Engineer: The target is a DUF1476 domain-containing protein from Yoonia, possibly just one domain of it, and the site is a largely helical surface.

The target sequence is MNTLEERERAFEAKFAHDQEMQFNAIARRNHLLGEWAAALLDKNISETAAYADEIVKVGTAARDDSVILQKLAADLGPRVDGATLHAQMTTLLQEAKAQVLREC

The starting binder, a nanobody, is QVQLVESGGGLVQAGGSLRLSCAASGRTSLVQVMGWFRQAQGKEREFVATIGRDDGSTYYTNSVKGRFTISRDDATNTVYLQMNSLKPEDTAIYYCAASRMSDTSFNKRRFFYYYWGQGTQVTVSS

Here is the predicted structure of the unmutated complex.
């Protein structure tokens, strides 16, 4: 009872603190974010794949999300405002975490 | 969505050969890369081989180079892993994997792959 609940909570806590899984979720979020931005830029399938790959590359080289935000803001221009961009980053991070969790 | 179904696993003696197949279905136009990972008992899932859709470029983990060959049949959206000169160390569950990403800098990493099969057991006895 308590021991089973304690083991489940310990597993979930270890999973949530797993640095590789966190890195994977952020990299996945960056790819999803690139796909979303590419759609707003009217890119075709091939162009979307290339753009999203570039967003992942930029994000994995960066210390934090400011580089991604600056690039997306520059590329999207007036198509979105900053509040929308920040909200999308949050939403897609939650989606990316869910995807990575299902893959374990 | 994309579904992946593996086949061809089994039991084989060391030095033997097996050929794994993975058929992709669903929105296969999204798939840019397909490949194989494996997971031995008590170990992390590790990269084995990958093949790019457009350029046909292949990449292998070092321990299988010269023994394993990945190939693709575009007409059927199927990838194959020909495994020759099998060793007991090759014993694992083999997973087919596919991605919407195409950047070769990341195609050996687990996060690169969006879609996964259920896996097929390969057992190599001595």
């Amino acid at each position: 009872m308590n021991t089973l609940e304690e083991r489940e909570r310990a597993f979930e806590a270890k999973f949530a603190h797993d640095q590789e899984m966190q890195f994977n979720a952020i990299a996945r979020r960056n790819h999803l974010l690139g796909e979303w931005a590419a759609a707003l830029l009217d890119k075709n399938i091939s162009e979307t794949a290339a753009y999203a790959d570039e967003i992942v590359k930029v994000g994995t080289a960066a210390r934090d999300d400011s580089v991604i935000l600056q690039k997306l803001a520059a590329d999207l221009g007036p198509r979105v405002d900053g509040a929308t961009l920040h909200a999308q980053m949050t939403t897609l991070l939650q989606e990316a975490k869910a995807q990575v969790l299902r893959e374990c | 969505q994309v579904q992946l179904v593996e086949s061809g696993g089994g039991l084989v003696q060391a030095g033997g050969s097996l050929r794994l197949s993975c058929a992709a279905s669903g929105r296969t136009s999204l798939v840019q890369v397909m490949g194989w990972f494996r997971q031995a008992q008590g170990k992390e899932r590790e990269f084995v081989a990958t093949i790019g859709r457009d350029d046909g470029s292949t990449y292998y983990t070092n321990s299988v180079k010269g023994r394993f060959t990945i190939s693709r049949d575009d007409a059927t959206n199927t990838v194959y892993l020909q495994m020759n000169s099998l060793k007991p160390e090759d014993t694992a569950i083999y997973y087919c994997a596919a991605s919407r990403m195409s950047d070769t800098s990341f195609n050996k990493r687990r996060f690169f792959y969006y879609y996964w099969g259920q896996g097929t057991q390969v057992t190599v006895s001595s």

Analyst: Every structure and change in binding here comes from computation, and none from measurement. Residues are numbered sequentially along each chain, not by an antibody scheme. The starting design has no reliable placement on the target.

Engineer: Round one changes the binder's Arg100 to Ala and Phe106 to Glu, both in the CDR3 loop. What happens?

Analyst: The pair is predicted to be harmful. It removes a positive charge and trades an aromatic ring for an acid, but neither design docks convincingly, so no contact explains the loss.

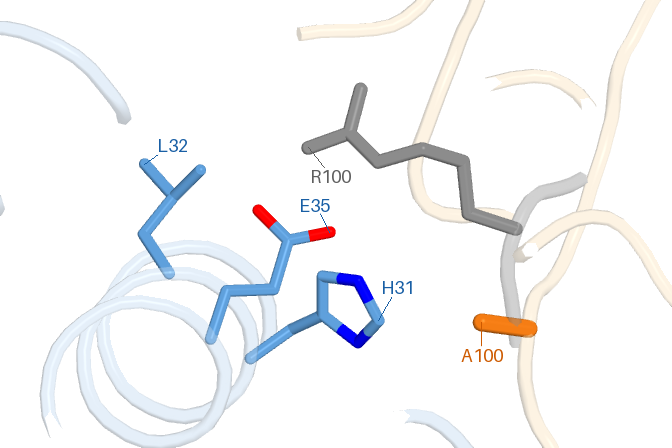
Arg100 to Ala near target His31, Leu32 and Glu35, with the old side chain gray, the new one orange and target residues blue. Only one of the repeated predictions is pictured each time, with dashes for its possible hydrogen bonds; some don't hold up in repeat predictions, and the text doesn't count them.

Engineer: What about Asp103 to Ser, also in CDR3?

Analyst: That is predicted to be harmless, with no real gain. Dropping the charge leaves the placement uncertain, and the start remains the running best.

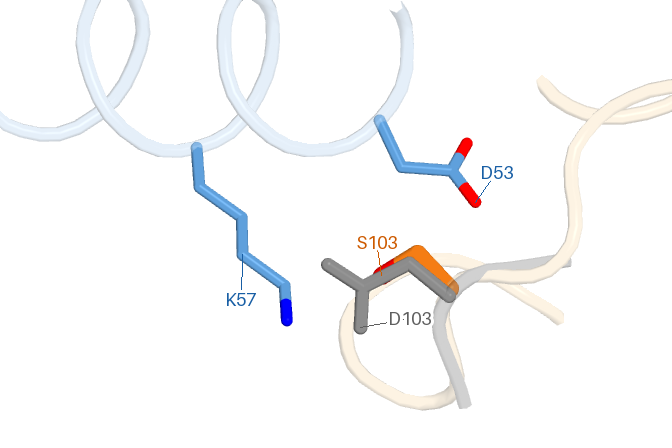
Asp103 to Ser near target Asp53 and Lys57.

Engineer: And Asp103 to Ile with Tyr113 to Thr?

Analyst: Together they are predicted to be harmful. Both put beta-branched side chains into CDR3, though without a trustworthy pose the cause stays open.

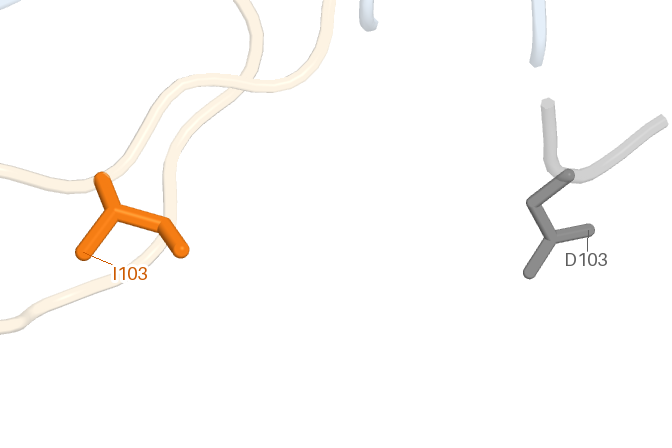
Asp103 to Ile, with the old binder laid onto the new pose and no target residue close enough to draw.

Engineer: Round four pairs Gly52 to Asn in CDR2 with Met101 to Phe in CDR3.

Analyst: This is also predicted to be harmful relative to the start. There is no dependable interface to interpret, and neither replacement can be singled out.

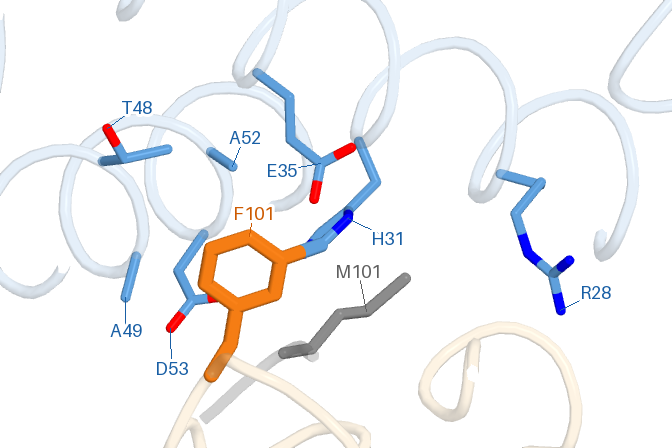
Met101 to Phe among target residues including Arg28, His31 and Asp53.

Engineer: How do Met101 to Trp and Asp103 to Ser fare?

Analyst: They are predicted to be very helpful, and this becomes the running best. A defined pose appears, with binder Trp101 resting against target Ala27, Arg28, His31 and Val56, and binder Ser103 making a backbone hydrogen bond to target Asp53. Serine alone made little difference, which suggests that the broad tryptophan ring anchors the loop on the helices. Tryptophan is not tested alone, so it may also need the aspartate gone from beside the target's acid.

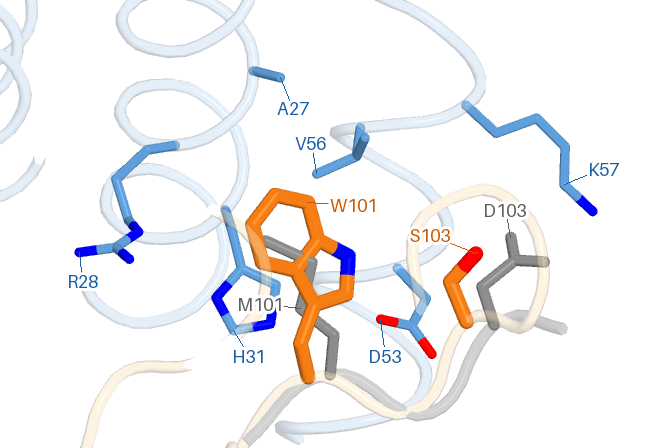
Met101 to Trp and Asp103 to Ser with target Ala27, Arg28, His31, Asp53 and Val56.

Engineer: From that design, round six takes Ser103 to Asp, Phe111 to Pro and Tyr113 to Phe.

Analyst: The set is predicted to be very harmful, and the pose becomes uncertain. In the running best, Phe111 lies against target Asn24 and Ala27, and both it and Tyr113 form backbone hydrogen bonds to target Arg28. Proline could distort that stretch, while the restored aspartate could repel target Asp53.

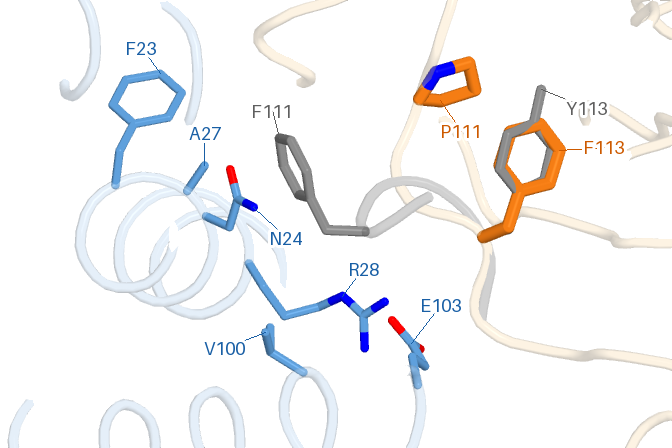
Phe111 to Pro and Tyr113 to Phe, overlaid on the earlier pose near target Asn24, Ala27 and Arg28.

Engineer: What does Arg109 to His do by itself?

Analyst: It is predicted to be severely harmful. Binder Arg109 forms a salt bridge with target Glu20 and a hydrogen bond with target Asn24. Histidine is shorter and mostly uncharged, which plausibly explains why the variant has no reliable placement.

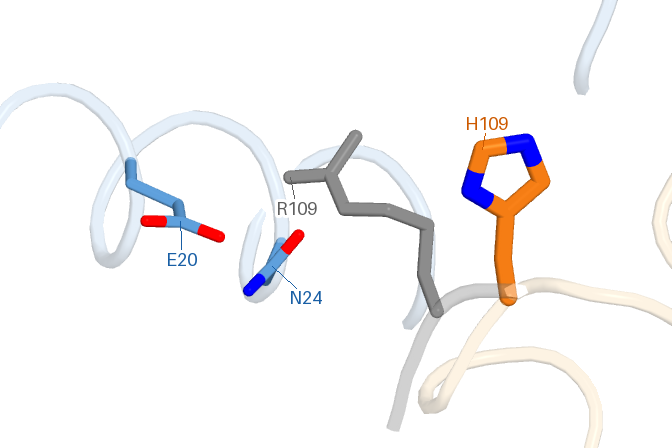
Arg109 to His beside target Glu20 and Asn24.

Engineer: Next come Gln32 to Ile in CDR1 and Ser103 to His.

Analyst: These are predicted to be very harmful. Binder Gln32 sits against target Ala49, close along the helix to Ser103's partner, Asp53. A branched isoleucine or a bulky histidine may fit poorly there, and either could account for the loss of a clear pose.

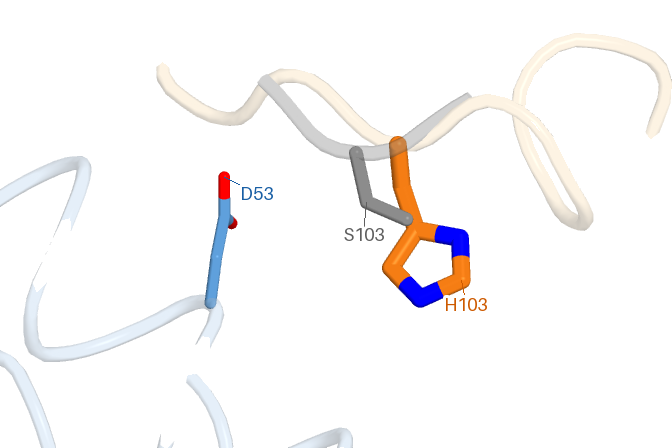
Ser103 to His, overlaid on the earlier pose beside target Asp53.

Engineer: Round nine combines Ser102 to Asp, Phe111 to Tyr and Tyr114 to Ala.

Analyst: That combination is predicted to be strongly harmful, with no credible docking. Binder Ser102 hydrogen-bonds to target Asp53 through both backbone and side chain, so aspartate would bring like charges together. Alanine removes the Tyr114 ring, which lies against target Arg28, His31 and Leu32 and hydrogen-bonds to His31. The hydroxyl added at binder position 111 may contribute too.

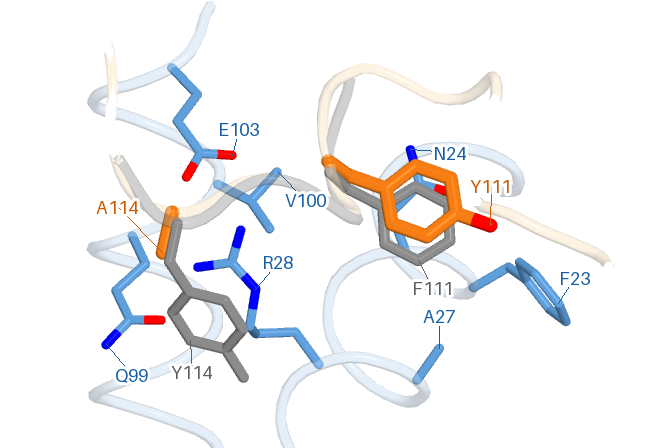
Phe111 to Tyr and Tyr114 to Ala, overlaid on the earlier pose near target Asn24, Ala27, Arg28 and Gln99.

Engineer: What of Ser29 to Arg, Ser102 to Arg and Ser103 to Pro?

Analyst: They are predicted to be very harmful, and again the pose is unresolved. Binder Ser29 only grazes target Ile45, whereas the other two serines bond to target Asp53. Arginine might seem suited to that acid, but it may be too large at position 102, and proline has no backbone NH to donate.

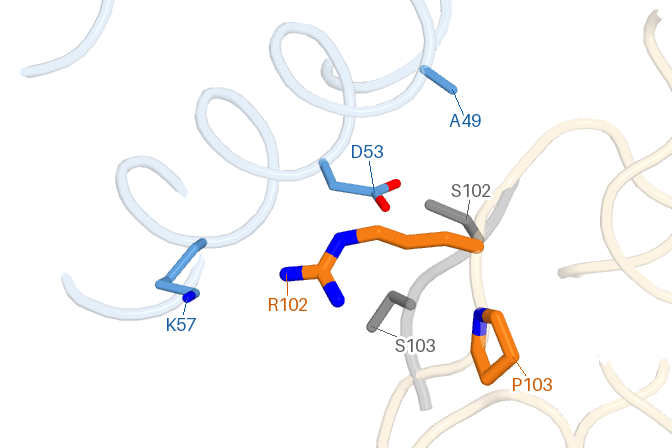
Ser102 to Arg and Ser103 to Pro, overlaid on the earlier pose near target Ala49, Asp53 and Lys57.

Engineer: And Ser29 to Leu, in CDR1?

Analyst: This replacement is predicted to be helpful and joins the running best. Like serine, leucine only brushes target Ile45. A nonpolar neighbor may suit that isoleucine, but the contacts do not really explain the gain.

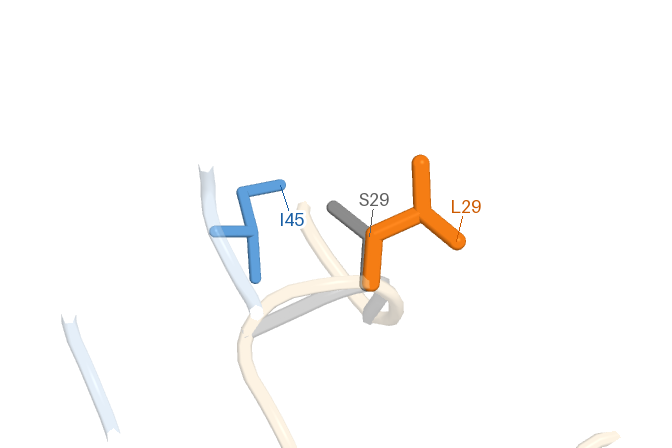
Ser29 to Leu beside target Ile45.

Engineer: Round twelve has Leu30 to Ile and Gly52 to Lys.

Analyst: The pair is predicted to be harmless, about level with the running best, and is not kept. Binder Ile30 picks up a marginal touch on target Ile45, while binder position 52 has no consistent target contact before or after.

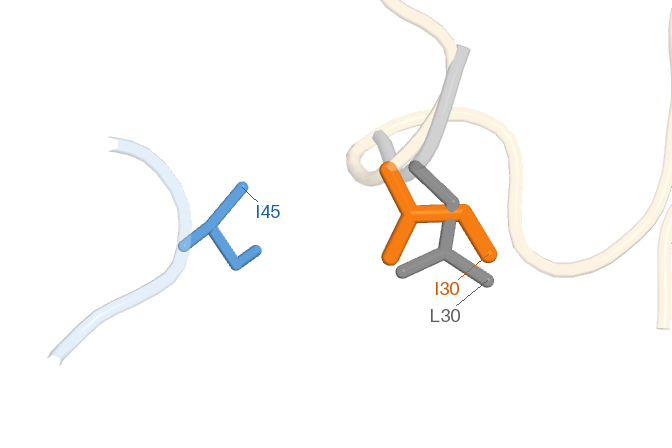
Leu30 to Ile beside target Ile45.

Engineer: How about Tyr114 to Val alone?

Analyst: It is predicted to be very harmful, leaving no dependable pose. Valine probably cannot span target Arg28, His31 and Leu32 as the ring does, and its side chain cannot hydrogen-bond to His31. Here the loss belongs to this one position.

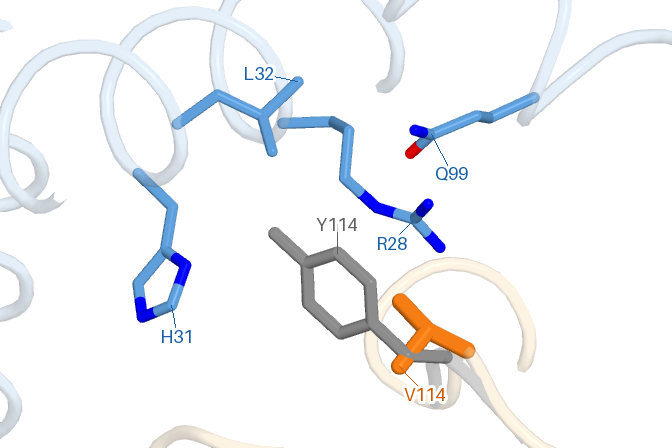
Tyr114 to Val, overlaid on the earlier pose near target Arg28, His31 and Leu32.

Engineer: What happens with Arg109 to Lys and Tyr114 to Phe?

Analyst: Though conservative, they are predicted to be severely harmful, and the placement becomes unreliable. Phenylalanine keeps the ring but lacks the hydroxyl for bonding to target His31. Lysine keeps the charge but lacks arginine's forked tip. In this running best, Arg109 only skims target Glu20, Phe23 and Asn24, so the hydroxyl is a reasonable suspect, though it is not isolated.

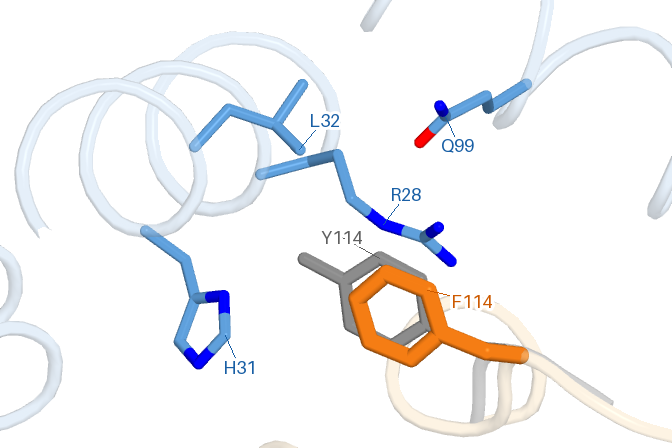
Tyr114 to Phe with target Arg28, His31, Leu32 and Gln99.

Engineer: Round fifteen takes Ser102 to Asp, Arg110 to His and Tyr113 to His.

Analyst: These three are predicted to be very harmful, with no settled pose. Aspartate would again face target Asp53. Histidine may fall short of the target Glu103 backbone, where binder Arg110 makes a hydrogen bond. Tyr113 holds target Arg28 through a backbone bond, so the cost of changing its ring is less clear.

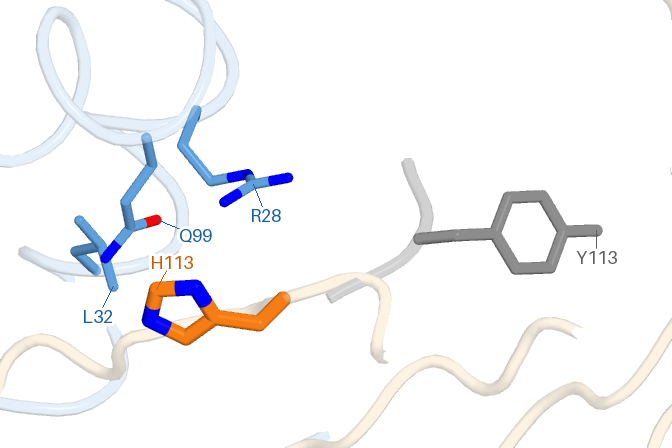
Tyr113 to His, overlaid on the earlier pose near target Arg28, Leu32 and Gln99.

Engineer: And Phe106 to Tyr, Arg110 to Leu and Tyr114 to Gln?

Analyst: That set is predicted to be strongly harmful and leaves the docking in doubt. Binder Phe106 nestles against target Phe23 and Val56, a nonpolar patch where a hydroxyl may be unwelcome. Leucine cannot reproduce arginine's bond to target Glu103, and glutamine gives up the Tyr114 ring. Any of these could matter.

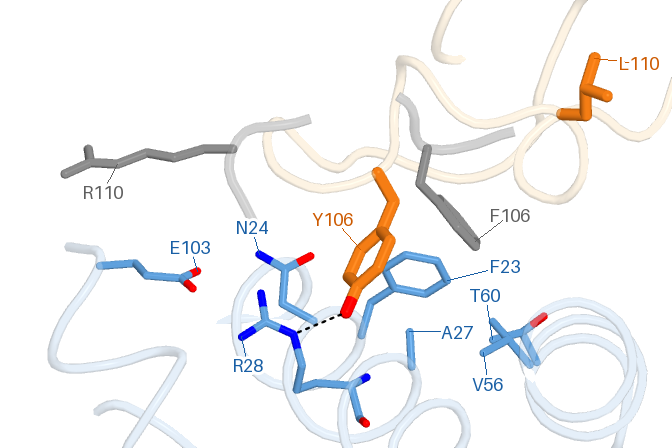
Phe106 to Tyr and Arg110 to Leu among target residues including Phe23, Val56 and Glu103.

Engineer: Round seventeen brings Leu30 to Ile, Ser103 to Gly and Ser105 to Glu.

Analyst: Together they are predicted to be helpful, and all enter the running best. Binder Ile30 and Glu105 gain faint contacts with target Ile45 and Thr60, respectively. Gly103 only grazes target Asp53, and binder Ser102 trades a hydrogen bond to Asp53 for one to the target Ala49 backbone. Flexible glycine may let the loop resettle, but no replacement can take the credit alone.

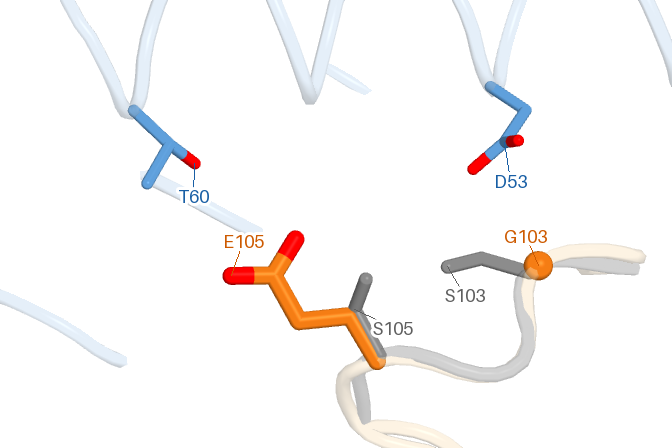
Ser103 to Gly and Ser105 to Glu near target Asp53 and Thr60.

Engineer: What does Arg100 to Gln do?

Analyst: It is predicted to be very harmful. Binder Arg100 lies against target Glu35 and forms a salt bridge with it. Glutamine still hydrogen-bonds to that acid, and binder Gly103 even gains a backbone bond to target Asp53. The likely lesson is that neutral hydrogen bonds do not make up for arginine's charge and packing here.

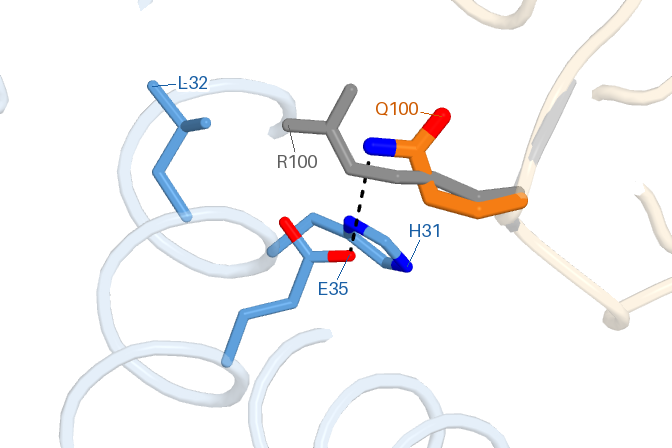
Arg100 to Gln near target His31, Leu32 and Glu35.

Engineer: And Arg109 to Tyr with Arg110 to His?

Analyst: The pair is predicted to be harmful, so the running best stands. Tyr109 loses the salt bridge to target Glu20 and the hydrogen bond to target Asn24. His110 still rests on target Cys104 but no longer bonds to the Glu103 backbone. Losing these polar links probably explains the decline.

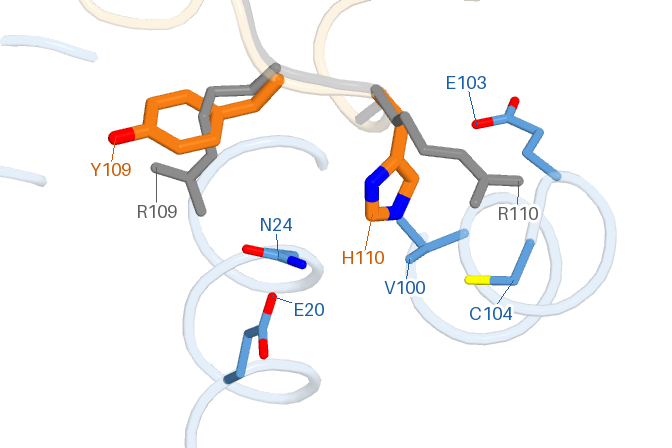
Arg109 to Tyr and Arg110 to His with target Glu20, Asn24, Glu103 and Cys104.

Engineer: Which design is best overall?

Analyst: The one from round seventeen, which is predicted to bind far better than the start and has a confidently modelled interface. It carries Ser29 to Leu, Leu30 to Ile, Met101 to Trp, Asp103 to Gly and Ser105 to Glu.

Its sequence is QVQLVESGGGLVQAGGSLRLSCAASGRTLIVQVMGWFRQAQGKEREFVATIGRDDGSTYYTNSVKGRFTISRDDATNTVYLQMNSLKPEDTAIYYCAASRWSGTEFNKRRFFYYYWGQGTQVTVSS

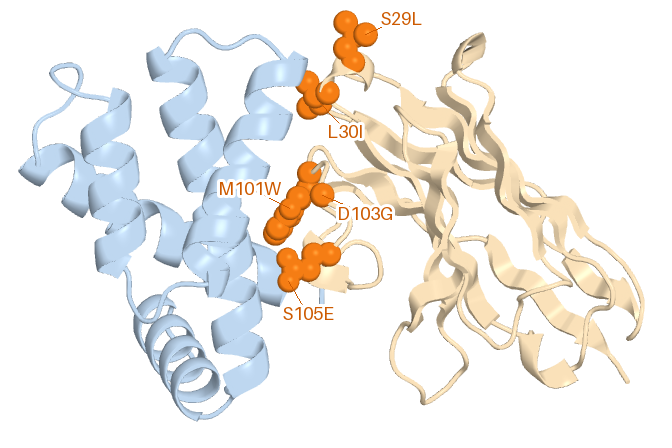
The whole final complex, with the target pale blue, the binder pale orange and side chains that differ from the start as orange spheres.

Engineer: So what does this target want from a binder?

Analyst: The predictions favor a CDR3 that lays aromatic rings across the helices: Trp101 on target Ala27, Arg28, His31 and Val56, Phe106 on target Phe23 and Val56, Phe111 on target Asn24 and Ala27, and Tyr114 both packing and hydrogen-bonding at target His31. Around these they favor arginines, with Arg100 pairing with target Glu35, Arg109 with target Glu20, and Arg110 reaching the target Glu103 backbone. Binder Phe111 and Tyr113 add backbone bonds to target Arg28, while binder Gln32 and Ser102 meet target Ala49.

Small, uncharged residues appear to suit binder positions 102 and 103, and leucine is preferred to serine at 29. The clearest things to avoid are shrinking Tyr114 and removing the charge of Arg100 or Arg109. Acids or bulky side chains near target Asp53, and prolines in CDR3, also look unfavorable, though that evidence comes from combined replacements.